User: My target is a DUF433 domain-containing protein from Anaerolineae, possibly just one domain: MDIRLSERIVASNDVLHGKPRIAGTRVPVFYVLRLLAAGKSIDEITSDQYYPELAREDVLACLRYASHLVEMDDFVAVP

My starting binder is an antibody Fv: VH: QVQLQQSGAELVKPGASVKLSCTPSGFAFTKLILQWVKQRPEQGLEWIGRIDIQVEFIKYDPKFQGKATITADTSSNTAYLQLSSLTSEDTAVYYCASNNVRDPSTYYFHYWGQGTTVTVSS VL: DIEMTQSPSSLGVSVGEKVTMSCKSSQNLFSKYSGKNELAWYQQKPGQSPKLLIYWASKRDSGVPDRFTGTGSGTDFTLTISSVKAEDLAVYYCQQYLALPYTFGAGTKLELK

Predicted complex (target, then binder):
Amino acid sequence: MDIRLSERIVASNDVLHGKPRIAGTRVPVFYVLRLLAAGKSIDEITSDQYYPELAREDVLACLRYASHLVEMDDFVAVP
Amino acid sequence: QVQLQQSGAELVKPGASVKLSCTPSGFAFTKLILQWVKQRPEQGLEWIGRIDIQVEFIKYDPKFQGKATITADTSSNTAYLQLSSLTSEDTAVYYCASNNVRDPSTYYFHYWGQGTTVTVSS
Amino acid sequence: DIEMTQSPSSLGVSVGEKVTMSCKSSQNLFSKYSGKNELAWYQQKPGQSPKLLIYWASKRDSGVPDRFTGTGSGTDFTLTISSVKAEDLAVYYCQQYLALPYTFGAGTKLELK
């Protein structure tokens, strides 16, 4: 059963251990963020080189979700 | 500038497994995209798969799912290709290759290893 | 899978001749992401690894002599050697890197008469 976390972002206990993912896919939000952090463009991430099943809006939804989480959560010093 | 050093030739029996190595030098290992290619005299060049090491993103040609396993070990700066359940059709030269390291959004095979010959014989 | 068809399979030439070989893809190789045709040409001399000659269909790699010219777009590509030298004896492969799985042509073997 999918729980909507935000637009285009869902979680369910039986997929990826409940980690947030793009709705209709098995692509986890954290992996999309990892690709962006490695310097991959949205066009590259949604190309046949990585995730052709994703639309540009799916990648932006990952960013919006992460932005919301960072705004709501106040932690953790990284050394 | 980038060099890809591959492991030595292998003579193996049918049904066994083999693990081939590719050790890049001259550029940061984690920033490489490494490809594996099979070459048989009458079948030409076949792409096996690719690893984008920094993000641990691995893709295979479906024909090699279950046959080939690509891994990387950042502690030794070495990538591996494991071939399982070997048959005579696995007799080939195996190459590793990498993208143009000066442009990480490139996927053509700019640097090539010297190749590793695998011979599967009864 | 994108099928790559090379012709001819082999070609006999004399030193100094102009040589043209063909590579056709089953799908358009133009990438909206890169704005380029995602096609490469490799040279493989006997007993050696392949060597990159041309990428983006027409861009020579550093150190490749200007007698090697890649042309074409979409599905039809050509490698031309304007004046063959003895050292050009090799097999020439085209390869698409637009879509996974990446695929190669069967090669064109260049032989001196």

Where does it sit?

Reply: Against target Tyr31, Arg34, Leu35, Ala38, Asp43 and Glu44 in helices, and Lys40 and Asp48 through Tyr51 in loops. All structures and outcomes here are computed, so they are plausible estimates rather than measurements. HC and LC mark the binder's heavy and light chains, each numbered sequentially; unmarked residues are the target's. The reference is the best design so far.

User: Does HC p.Gln54Phe with HC p.Tyr107Ser leave binding increased, decreased or unchanged?

Reply: HC Gln54 in CDR-H2 rests against Ala38, while HC Tyr107 in CDR-H3 hydrogen-bonds to Glu44 and Tyr50. Predicted binding is greatly decreased, so neither swap stays. The mutant has no reliable pose to show which is responsible.

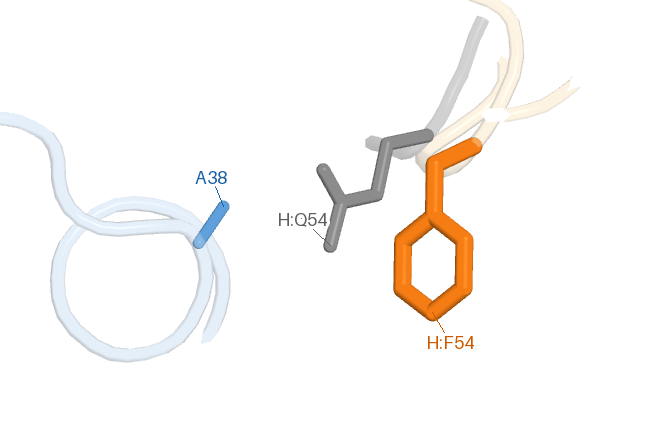
HC p.Gln54Phe near Ala38, overlaid on the reference pose, with the old side chain gray, the new orange and target residues blue. In every panel, a dashed line is a polar contact in that particular model; some don't hold up in repeat predictions, and the text doesn't count them.

User: Any benefit from HC p.Tyr107Phe with LC p.Tyr97Arg?

Reply: HC Tyr107 bonds to Glu44 and Tyr50, and LC Tyr97's backbone, in CDR-L3, to Gln49. No predicted benefit or harm, so the reference stands. Phenylalanine still lies against Glu44 and Tyr50, while arginine only grazes Gln49. Several hydrogen bonds disappear, suggesting they are dispensable.

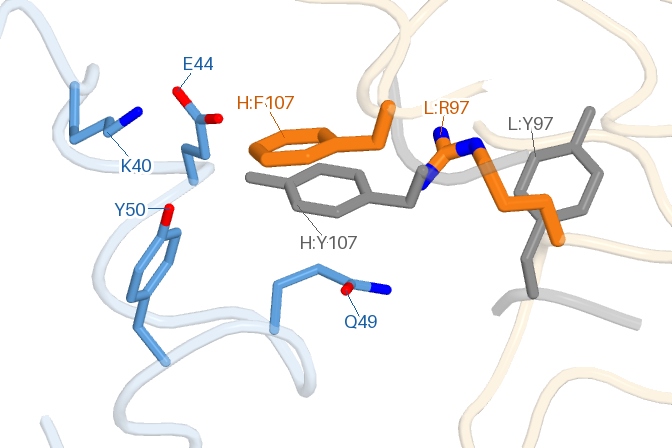
HC p.Tyr107Phe and LC p.Tyr97Arg near Glu44, Gln49 and Tyr50.

User: Should HC p.Lys59Asn, HC p.Asn99Arg and HC p.Tyr107Lys together enhance or reduce affinity?

Reply: HC Lys59 brushes Tyr50, HC Asn99 has no steady contact, and HC Tyr107 bonds to Glu44 and Tyr50. They are expected to enhance it, and this becomes the reference. Arginine hydrogen-bonds to Gln49, while the other two touch it lightly. LC Leu100 gains packing against Asp48, and HC Asp52 against Tyr50. These gains may outweigh bonds lost to Glu44, Gln49 and Tyr50.

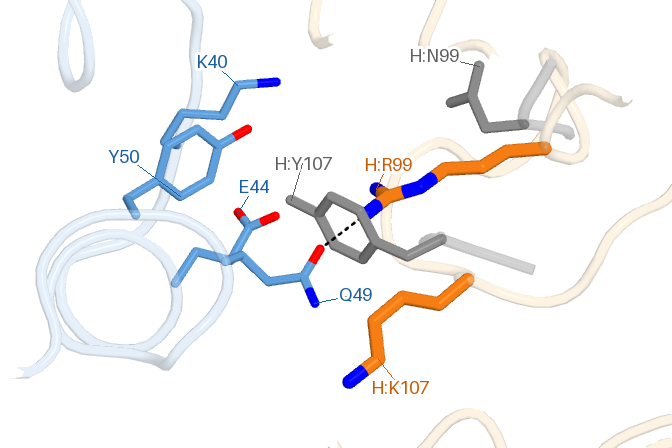
HC p.Tyr107Lys and HC p.Asn99Arg near Glu44, Gln49 and Tyr50.

User: Classify the combined effect of HC p.Arg50Phe, HC p.Lys107Phe and LC p.Tyr102Pro.

Reply: HC Arg50 hydrogen-bonds to Gln49 and Tyr50, HC Lys107 grazes Gln49, and LC Tyr102 bonds to Gln49. Modelled binding is sharply decreased, and the swaps are dropped. No convincing pose emerges, perhaps because none of the new side chains can donate a hydrogen bond.

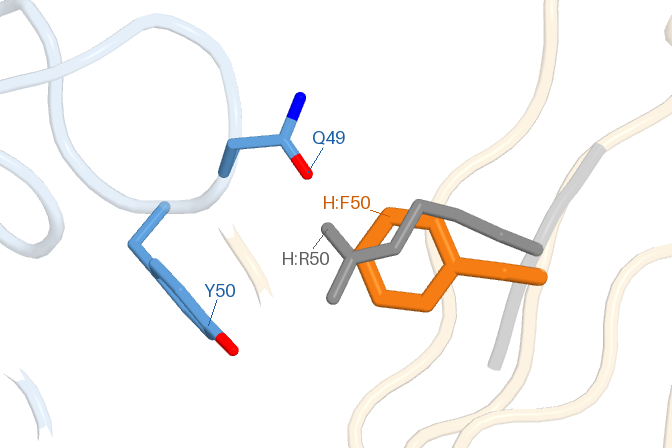
HC p.Arg50Phe near Gln49 and Tyr50, overlaid on the reference pose.

User: Any gain from HC p.Arg50Gln with HC p.Asp52Ile?

Reply: HC Arg50 holds Gln49 and Tyr50; HC Asp52 salt-bridges Lys40 and hydrogen-bonds to Tyr50. None: the pair is a large predicted liability and is discarded. The pose is uncertain, but losing the negative charge facing Lys40 plausibly contributes.

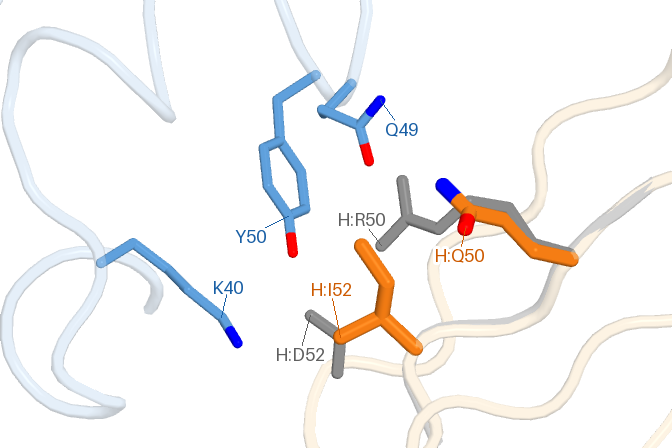
HC p.Asp52Ile and HC p.Arg50Gln near Lys40, Gln49 and Tyr50, overlaid on the reference pose.

User: Is HC p.Arg50Leu with HC p.Phe57Asp likely to be enhancing or reducing?

Reply: HC Arg50 bonds to Gln49 and Tyr50, while HC Phe57 nestles among Tyr31, Tyr50 and Tyr51. Expected to be strongly reducing, so the reference stays. There is no dependable pose. Leucine's side chain cannot hydrogen-bond, and aspartate probably suits those aromatic rings poorly.

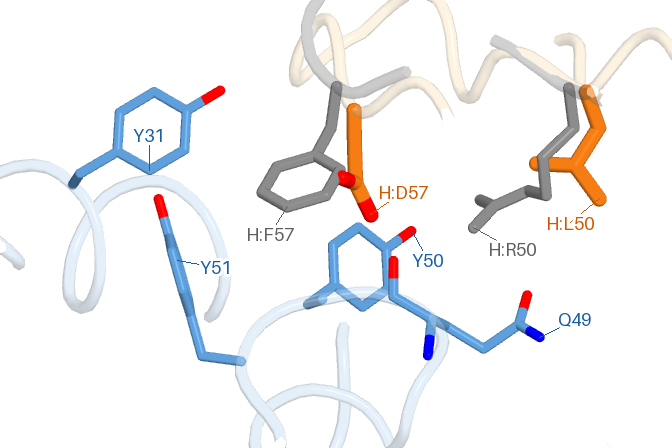
HC p.Phe57Asp and HC p.Arg50Leu near Tyr31, Gln49, Tyr50 and Tyr51, overlaid on the reference pose.

User: How would you classify HC p.Asp52Glu with LC p.Tyr33Met?

Reply: HC Asp52 engages Lys40 and Tyr50, and LC Tyr33 in CDR-L1 leans on Asp43. Computed binding is greatly decreased; neither is kept. Both replacements retain their partners, but the contacts of HC Gln54 with Ala38 and HC Arg99 with Gln49 are lost. The longer glutamate may shift the fit, though methionine could also contribute.

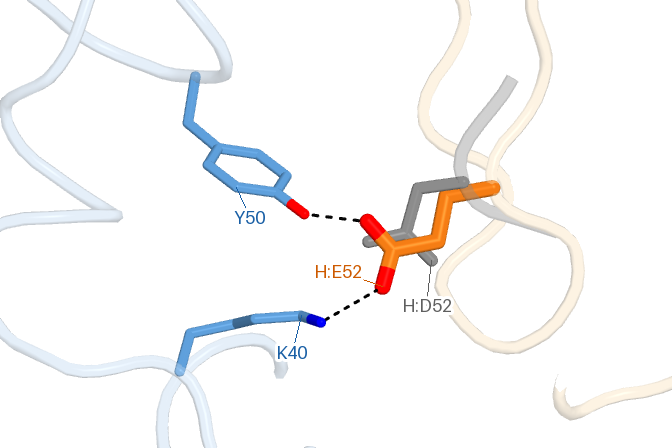
HC p.Asp52Glu near Lys40 and Tyr50.

User: Any benefit from HC p.Arg50Lys with HC p.Glu56Asp?

Reply: HC Arg50 bonds to Gln49 and Tyr50, while HC Glu56 hardly reaches Tyr31. Yes, a predicted benefit, and both carry forward. Lysine keeps only a hydrogen bond to Gln49, aspartate makes a backbone hydrogen bond with Tyr31, and HC Asn59 gains one to Gln49's backbone. Smaller side chains with the same charges may let CDR-H2 settle better.

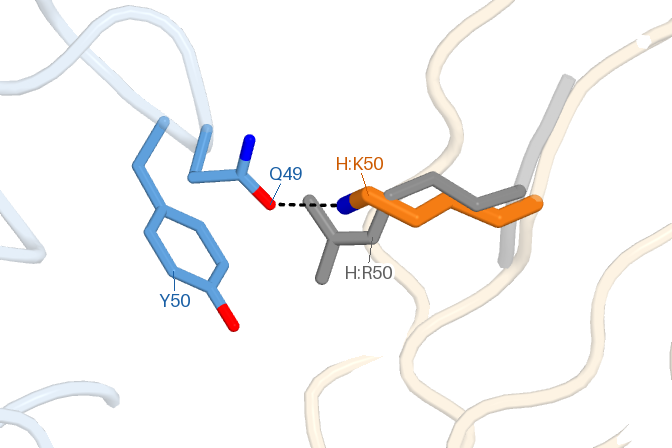
HC p.Arg50Lys near Gln49 and Tyr50.

User: Would HC p.Asp56Glu with HC p.Phe57Tyr enhance or reduce affinity?

Reply: HC Asp56 has that bond with Tyr31, and HC Phe57 contacts all three tyrosines. A large reduction is expected, so both are dropped. Glutamate loses the bond, while tyrosine bonds to Tyr50's backbone but stops packing against Tyr31. A looser hold on Tyr31 may explain it.

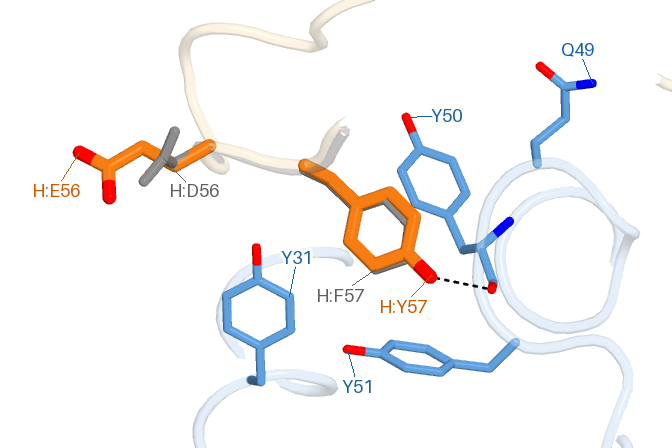
HC p.Phe57Tyr and HC p.Asp56Glu near Tyr31, Tyr50 and Tyr51.

User: Increased, decreased or unchanged with LC p.Tyr33Phe and LC p.Leu100Pro?

Reply: LC Tyr33 meets Asp43; LC Leu100 lies against Asp48 and Gln49, its backbone bonding to Asp48. Predicted binding is greatly decreased, and the reference holds. The mutant cannot be placed reliably. Proline lacks a backbone amide hydrogen, so it may break that bond or distort CDR-L3.

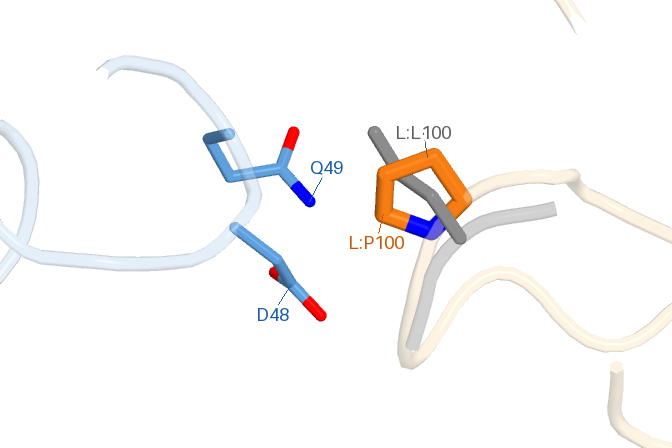
LC p.Leu100Pro near Asp48 and Gln49.

User: Any advantage from HC p.Asp52Ala, HC p.Arg99Lys and LC p.Tyr102Phe?

Reply: HC Asp52 holds Lys40 and Tyr50, and the other two hydrogen-bond to Gln49. None: they are a major predicted liability and are left behind. Without a trustworthy pose, losing the salt bridge is only one possible cause.

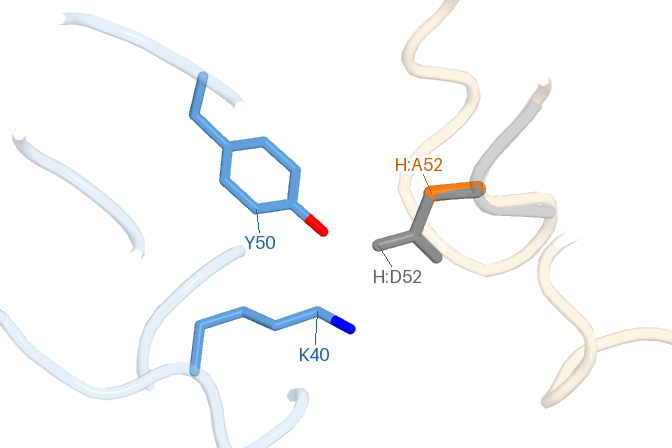
HC p.Asp52Ala near Lys40 and Tyr50, overlaid on the reference pose.

User: Are HC p.Gln54Ile, HC p.Val55Arg and HC p.Phe57Leu enhancing or reducing together?

Reply: HC Gln54 touches Ala38, and HC Phe57 the tyrosines. HC Val55 sits against Arg34 and Leu35, its backbone bonding to Tyr31. Expected to be strongly reducing, so none stays. No clear pose results, but arginine could repel Arg34, and leucine gives up aromatic packing.

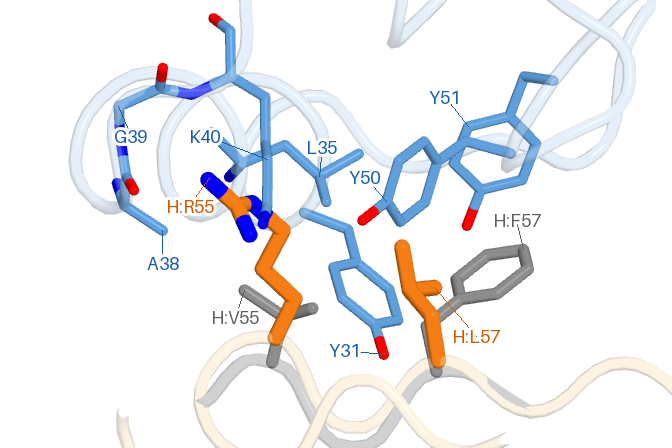
HC p.Val55Arg and HC p.Phe57Leu near Tyr31, Leu35, Tyr50 and Tyr51, overlaid on the reference pose.

User: Classify HC p.Ile33Ala with HC p.Arg99Thr.

Reply: HC Ile33 in CDR-H1 skims Lys40 and Tyr50, and HC Arg99 bonds to Gln49. Modelled binding is sharply decreased; the reference remains. Neither replacement makes steady contact, and HC Val55 and HC Asp56 lose their bonds with Tyr31. The shorter side chains probably fall short of the target and may unsettle CDR-H2.

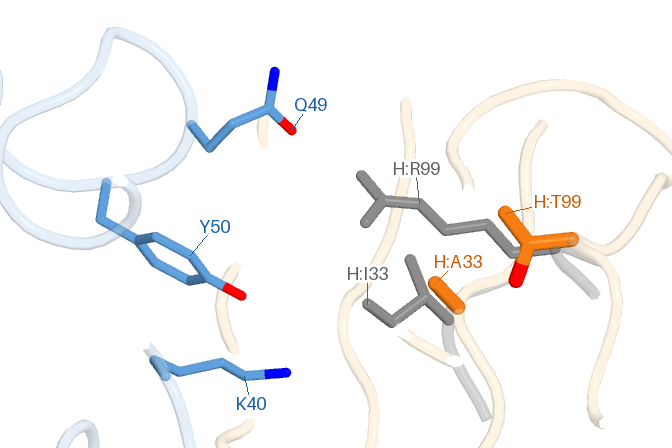
HC p.Ile33Ala and HC p.Arg99Thr near Lys40, Gln49 and Tyr50.

User: Any benefit from HC p.Thr106Leu with LC p.Tyr102Asn?

Reply: HC Thr106 has no steady target contact, while LC Tyr102 bonds to Gln49. Yes, a predicted benefit, making this the reference. Neither new residue contacts the target consistently, though HC Lys107 now rests against Gln49. The contacts do not clearly explain the gain.

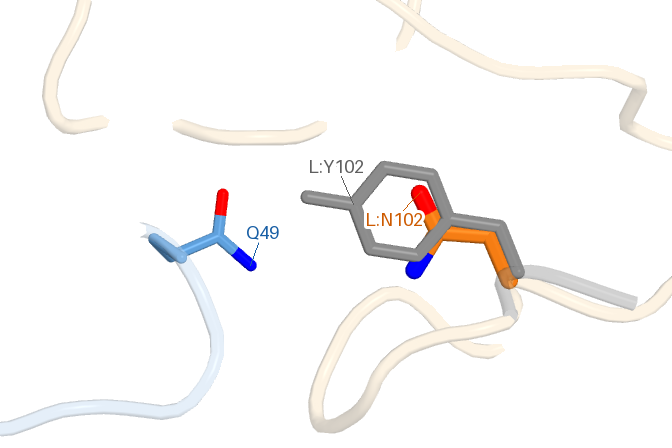
LC p.Tyr102Asn near Gln49.

User: Should HC p.Ser105Arg with LC p.Leu100Thr enhance or reduce affinity?

Reply: HC Ser105 grazes Glu44, and LC Leu100 contacts Asp48 and Gln49. They are expected to reduce it greatly, so neither is kept. Arginine settles against Glu44, and threonine adds a bond to Asp48 but leaves Gln49. HC Lys50 shifts its bond to Gln49's backbone, and HC Asn59 loses its own. Disturbing that network probably outweighs the additions.

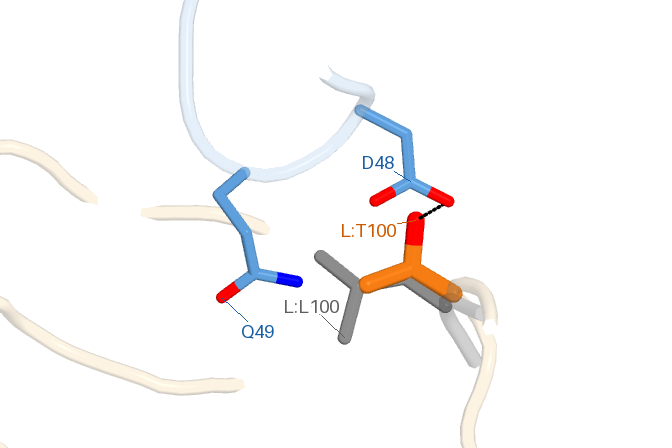
LC p.Leu100Thr near Asp48 and Gln49.

User: Which design comes out best?

Reply: The one carrying HC p.Arg50Lys, p.Glu56Asp, p.Lys59Asn, p.Asn99Arg, p.Thr106Leu and p.Tyr107Lys, plus LC p.Tyr102Asn: VH: QVQLQQSGAELVKPGASVKLSCTPSGFAFTKLILQWVKQRPEQGLEWIGKIDIQVDFINYDPKFQGKATITADTSSNTAYLQLSSLTSEDTAVYYCASRNVRDPSLKYFHYWGQGTTVTVSS VL: DIEMTQSPSSLGVSVGEKVTMSCKSSQNLFSKYSGKNELAWYQQKPGQSPKLLIYWASKRDSGVPDRFTGTGSGTDFTLTISSVKAEDLAVYYCQQYLALPNTFGAGTKLELK

It is predicted to be far better than the start, with moderate confidence in its interface.

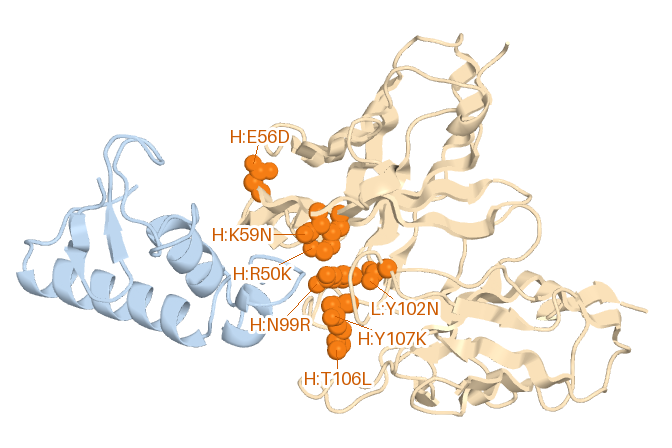
The final complex, with the target pale blue, the binder pale orange and changed side chains as orange spheres.

User: What does this target want from a binder?

Reply: The predictions favor surrounding Gln49 with hydrogen-bond donors (HC Lys50, HC Asn59 and HC Arg99) and packing from HC Lys107 and LC Leu100, whose backbone also holds Asp48. They favor a short acid at HC 52 for Lys40 and Tyr50, phenylalanine at HC 57 among the tyrosines, and backbone bonds to Tyr31 from compact HC Val55 and HC Asp56. HC Gln54 and LC Tyr33 cover Ala38 and Asp43.

They disfavor mutants that neutralize HC 50, shorten HC 99, or replace HC Asp52, HC Phe57 or LC Leu100, even when a new hydrogen bond appears. Every mutant combines swaps, so each preference remains an inference.